# Designing a minibinder for a SUKH-4 immunity protein

The target is the SUKH-4 immunity protein of a toxin-antitoxin system from Streptosporangiaceae.

Target sequence: MTPEDLSSFPGHETLEDIYCVSFVRALSPEEVLRRFGVEEDTMEEVAFDELFERSTETMRDDAAGFIGAAKVGDWTLVVEPGGWQLAVDSGIYTPVSRGTELVSVCRHDYASDTFAYIVDGTPAVWFDPALPNARSGSDPDRLVDKMREVGLDPDHDSDGAEIDHPLERSFALASGITGLAFSSDILDLPFLGAETLED

Starting binder, 83 residues in three helices: MSAAQRLEYAQTRYKIQYLVARILLKYDIDDLEERRRIIKEYAAAHIAGLSPEIPEAERVRLYEEEQEVVLERAIERRRERAR

The site includes the target's Trp84, Val88 and Trp126, along with a loop running from Asp109 to Asp113. The binder meets it with helices 1 and 3. All structures and binding changes here are computed predictions, and none has been checked by measurement.

Each step mutates the best design so far, called the incumbent. Mutations always refer to the binder.

## Step 1

What happens to binding when the binder carries p.Arg73Trp?

Result: Binding probably deteriorates. Arg73, in helix 3, rests against the target's Tyr110 and Ala111 and hydrogen-bonds to the Ala111 backbone. The tryptophan variant cannot be placed reliably, but a rigid ring plausibly struggles to copy arginine's flexible reach.

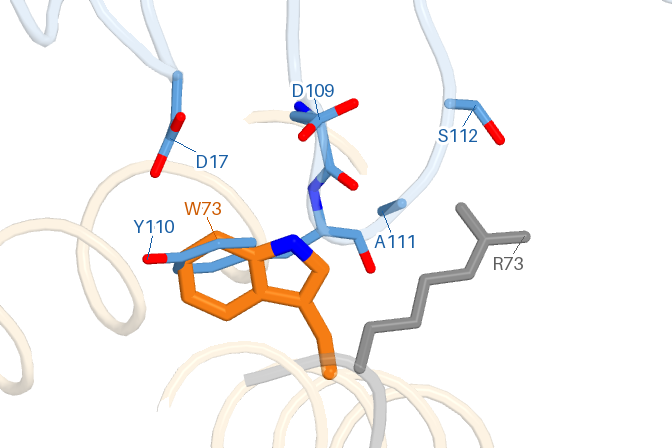
The p.Arg73Trp variant overlaid on the earlier pose near Tyr110 and Ala111, with the old side chain gray, the new one orange and target residues blue. Dashes in these pictures mark polar contacts in a single prediction; only those that persist from model to model count as bonds in the text.

## Step 2

Does p.Gln17His/p.Tyr18Trp/p.Ile29Phe undermine what the incumbent already does well?

Result: Yes, it is predicted to. In helix 1, His17 keeps glutamine's contacts, while Trp18 trades the target's Cys106 and His108 for Gly82 and Gly83. Loop position 29 has no lasting contact either way. The larger ring at 18 may fit poorly, though it is not tested alone.

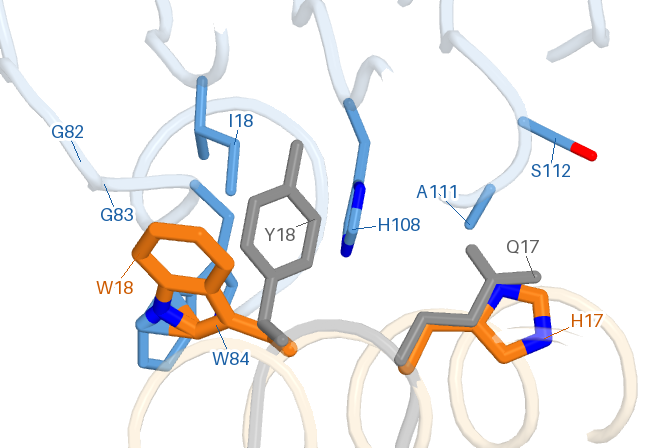
The p.Gln17His/p.Tyr18Trp mutations near the target's Gly82, Trp84 and His108.

## Step 3

Is the p.Leu7Phe/p.Tyr14Phe/p.Arg77Glu variant worse at binding than the incumbent?

Result: Yes, far worse in the prediction, and its placement is uncertain. Phe7 enlarges a side chain lying against the target's Pro123 and Trp126. Phe14 lacks the hydroxyl that presumably bonds to the target's Asp113 backbone. Glu77 reverses a charge that paired with the target's Asp17 and Asp109. Any of these could contribute.

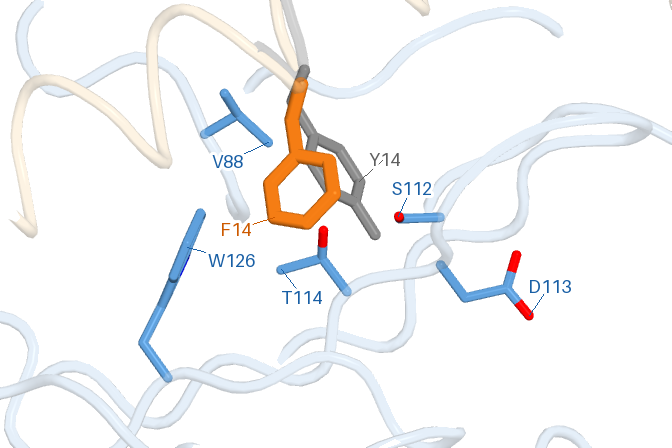
The p.Tyr14Phe mutation near the target's Val88, Asp113 and Trp126.

## Step 4

Can the p.Tyr14Lys variant out-bind the incumbent?

Result: Yes, the prediction says it can. Lysine keeps tyrosine's contacts with the target's Val88 and Trp126, and replaces the Asp113 bond with hydrogen bonds to Ser112 and its backbone. A greasy stem with a polar tip seems to suit this mixed surface. The variant becomes the incumbent.

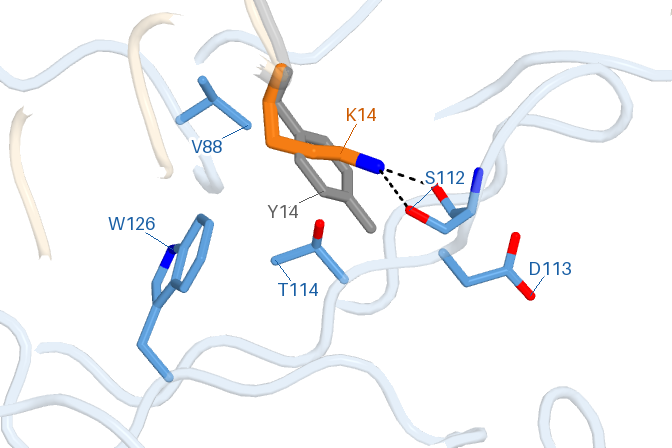
The p.Tyr14Lys mutation near the target's Val88, Ser112 and Trp126.

## Step 5

Does p.Leu7Asp weaken binding?

Result: Yes, a large loss is predicted. Near the start of helix 1, aspartate gives up leucine's contacts with the target's Pro123 and Trp126 for hydrogen bonds to Ser136 and the Gly137 backbone. These apparently cannot repay the lost nonpolar contact and the cost of pulling a charge from water.

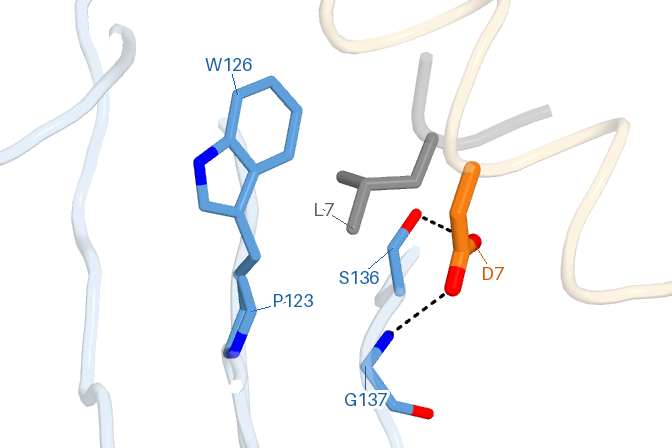
The p.Leu7Asp mutation near the target's Pro123, Trp126, Ser136 and Gly137.

## Step 6

What happens to binding with p.Ala10Arg/p.Gln11Ile/p.Lys15Arg?

Result: Binding probably improves. Along helix 1, Arg10 keeps alanine's contact with the target's Trp126 and adds hydrogen bonds to Ser136 and the Ala134 backbone. Ile11 loses a hydrogen bond to Tyr93 but adds Pro123 to its nonpolar neighbors. Arg15 preserves lysine's salt bridge with Asp89. The credit cannot be divided, and all three join the incumbent.

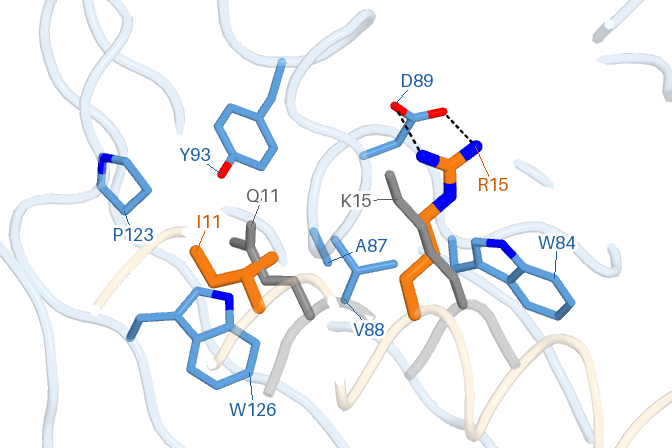
The p.Gln11Ile/p.Lys15Arg mutations near the target's Val88, Asp89, Tyr93 and Pro123.

## Step 7

Does p.Gly49Arg/p.Ser51Pro undermine the incumbent's strengths?

Result: No, it is predicted to build on them. Arg49, in helix 2, reaches the target's Asp199, where glycine made no lasting contact. Position 51 only grazes the target's Ser90, before and after. The added positive charge may help, or proline may stiffen the binder's loop. Both are carried forward.

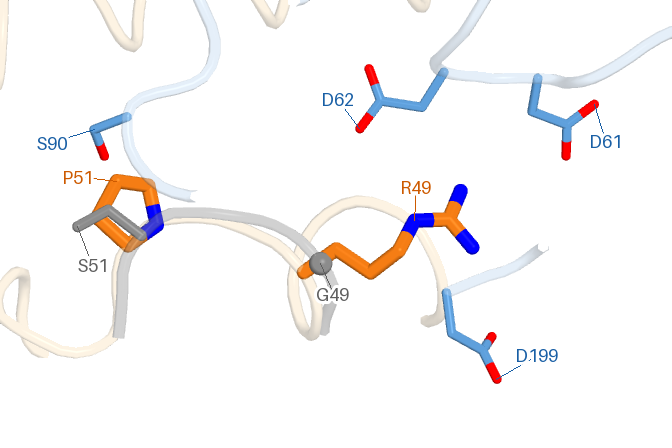
The p.Gly49Arg/p.Ser51Pro mutations near the target's Ser90 and Asp199.

## Step 8

Is the p.Tyr18Gln/p.His46Phe variant a poorer binder than the incumbent?

Result: Yes, it is expected to be much poorer. Tyr18 touches the target's Trp84, Val88, Cys106, His108 and Ala111, and hydrogen-bonds to Thr114 and the Ser112 backbone. Glutamine keeps only Trp84 of these, turning toward Gly82 and Gly83, and the binder shifts. Position 46, in helix 2, has no stable contact, so the lost ring is the likelier cause.

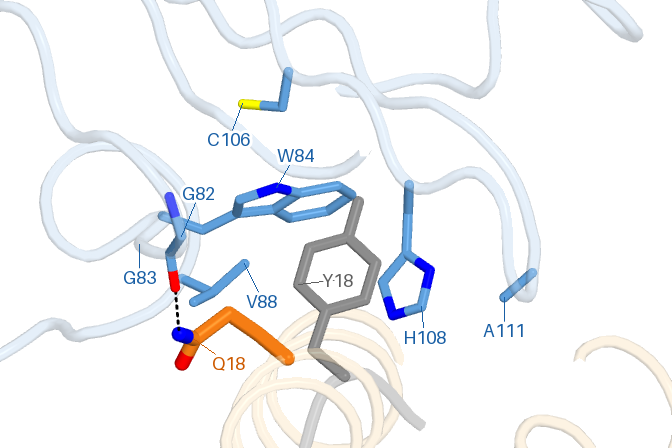
The p.Tyr18Gln mutation near the target's Gly82, Trp84 and His108.

## Step 9

Can the p.Ile38Asp/p.His46Arg variant out-bind the incumbent?

Result: No, it is predicted to fall far short. Neither helix 2 position touches the target consistently, before or after, and small changes elsewhere offer no clear explanation. Replacing isoleucine with a charge might destabilize the binder's own fold.

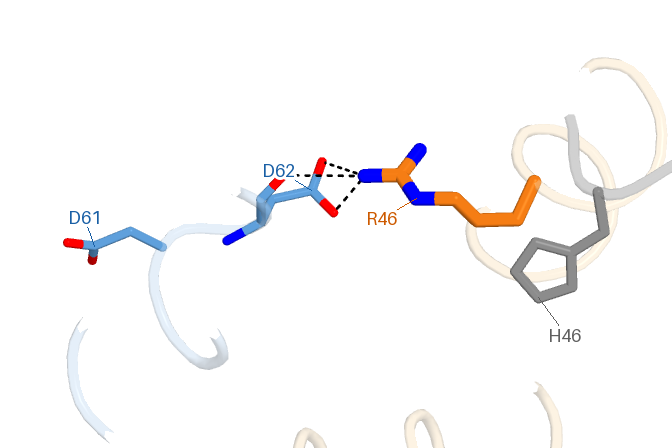
The p.His46Arg mutation with the target's Asp61 and Asp62.

## Step 10

Does p.Lys14Gln/p.Tyr18Glu weaken binding?

Result: Yes, sharply, according to the prediction. In the incumbent, Lys14 hydrogen-bonds to the target's Ser112, Thr114 and Asp113 backbone, whereas glutamine bonds only to the Ser112 backbone. Glu18 bonds to His108 but loses much of tyrosine's packing. Both mutations also make the binder more negative, which probably suits this acidic target poorly.

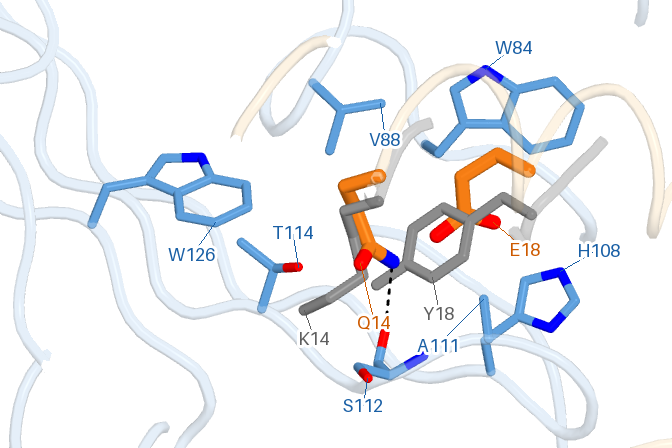
The p.Lys14Gln/p.Tyr18Glu mutations near the target's His108, Ser112 and Thr114.

## Step 11

What happens to binding with p.Tyr18Asp/p.Arg22Leu/p.Leu25Phe?

Result: Binding probably deteriorates greatly. Further along helix 1, positions 22 and 25 still touch the target's Trp84 and Tyr110, respectively. Asp18 reaches only Trp84 and His108, and the binder's Lys14 loses most of its hydrogen bonding. A short acid seems a poor substitute for tyrosine, though its effect is not isolated.

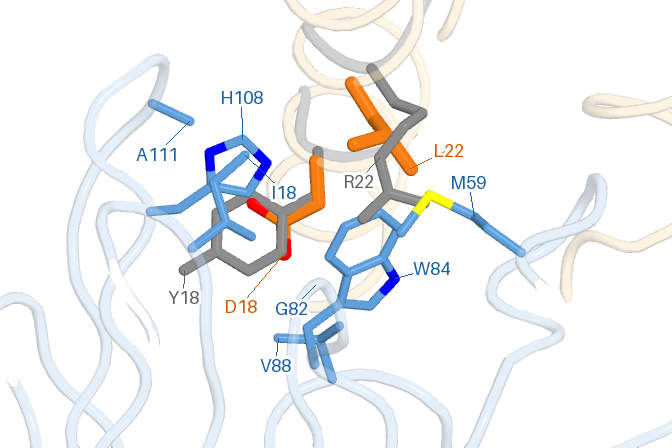
The p.Tyr18Asp/p.Arg22Leu mutations near the target's Trp84 and His108.

## Step 12

Does p.Gln17Ile/p.Ala21Ser/p.Arg73Met undermine what the incumbent does well?

Result: Yes, the modelled damage is large. Position 17 remains marginal, and Ser21 adds a backbone hydrogen bond to the target's Tyr110, which alanine merely touched. Met73, lacking arginine's hydrogen-bond donors, loses hold of Ala111. That is a plausible cause, although the binder's Arg15 also loses its salt bridge.

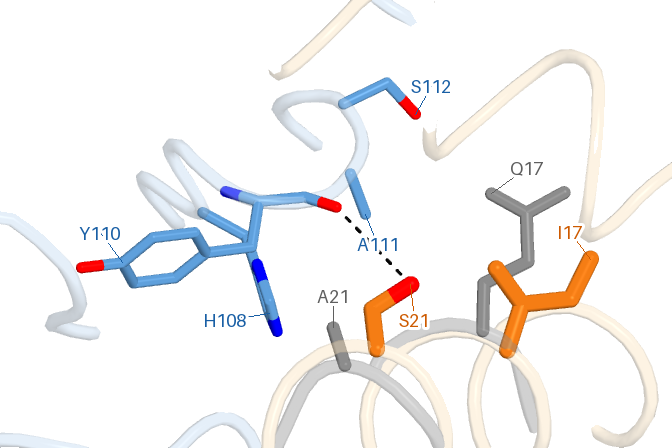
The p.Gln17Ile/p.Ala21Ser mutations near the target's Tyr110 and Ala111.

## Step 13

Is the p.Arg15Gln/p.Ala21Leu/p.Arg73Phe variant worse at binding than the incumbent?

Result: Yes, it is computed to be far worse. Gln15 reduces the salt bridge with the target's Asp89 to a hydrogen bond. The bulkier Leu21 touches Ala111 as well as Tyr110, Phe73 loses Ala111, and the binder moves. Lost charge and crowding could both matter.

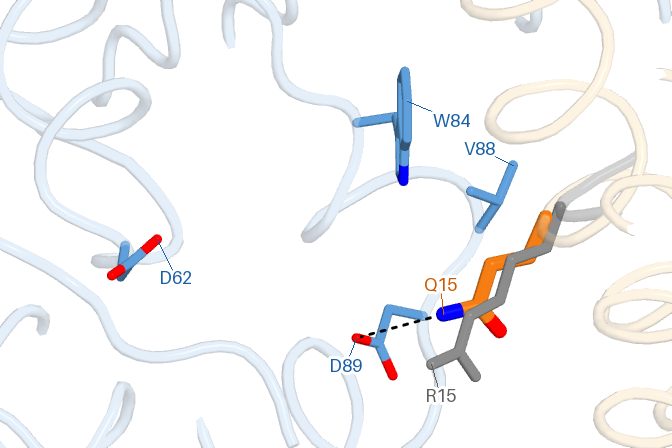
The p.Arg15Gln mutation near the target's Val88 and Asp89.

## Step 14

Can the p.Arg22Tyr variant out-bind the incumbent?

Result: No, it falls far short in the prediction. Tyrosine lies against the target's Trp84 just as arginine does, so the contacts do not explain the drop. The large, rigid ring may be awkward here.

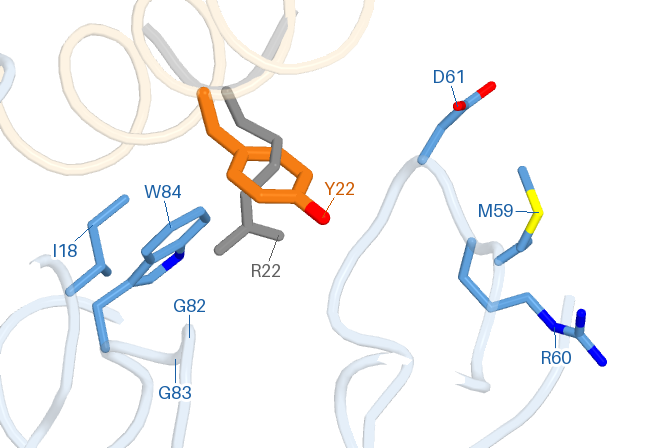
The p.Arg22Tyr mutation near the target's Met59 and Trp84.

## Step 15

Does p.Arg22His weaken binding?

Result: No, predicted binding looks about unchanged. Histidine also keeps the Trp84 contact, and the binder's Arg49 gains a salt bridge with the target's Glu198. Since histidine is mostly neutral, position 22 apparently needs no positive charge, and size may better explain tyrosine's result. The incumbent keeps Arg22.

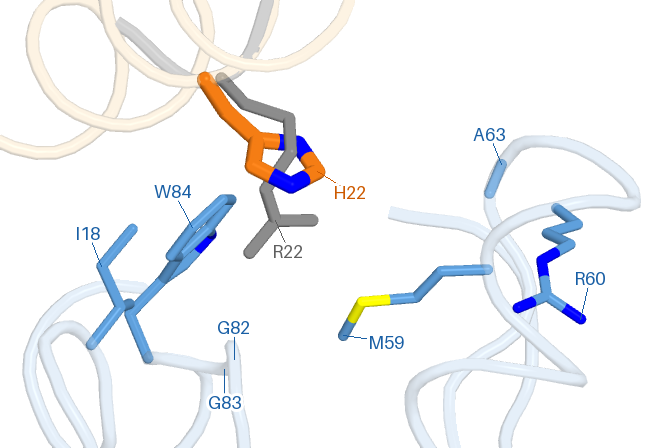
The p.Arg22His mutation near the target's Met59 and Trp84.

## What this target wants

The best design comes from step 7 and carries p.Ala10Arg/p.Gln11Ile/p.Tyr14Lys/p.Lys15Arg/p.Gly49Arg/p.Ser51Pro. It is predicted to bind far better than the start, and its interface is modelled with confidence.

Final sequence: MSAAQRLEYRITRKRIQYLVARILLKYDIDDLEERRRIIKEYAAAHIARLPPEIPEAERVRLYEEEQEVVLERAIERRRERAR

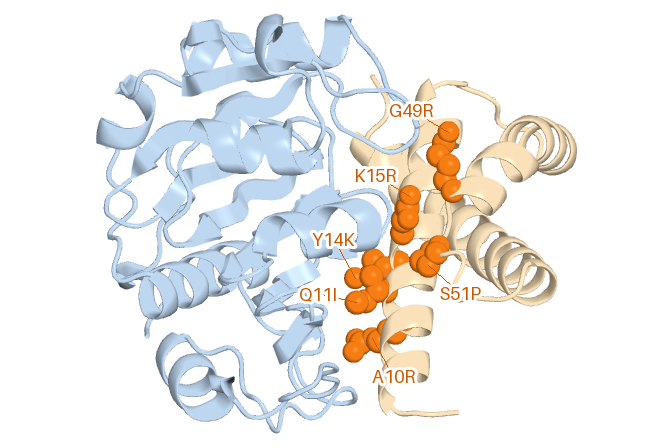
The final complex, with the target pale blue, the binder pale orange and side chains that differ from the start as orange spheres.

The predictions favor an interface carried by helix 1. It needs nonpolar side chains at 7 and 11 against the target's Pro123, and tyrosine at 18 between Trp84 and His108. Long, basic side chains suit 10, 14 and 15, where their stems cover Trp126 or Val88 and their tips reach Ser136, the Ser112 region and Asp89, respectively. Arginines at 73 and 77 hold the backbone of the target's Ala111 and Asp109, while Arg49 with Pro51 helps at the edge. Position 22 accepts arginine or histidine.

The predictions argue against aspartate at 7, tyrosine at 22 and bulky nonpolar groups at 73. Every variant that replaces Tyr18 or introduces an acid also fares worse, though most carry other mutations too. Even positions away from the target deserve care, since the binder's fold may depend on them.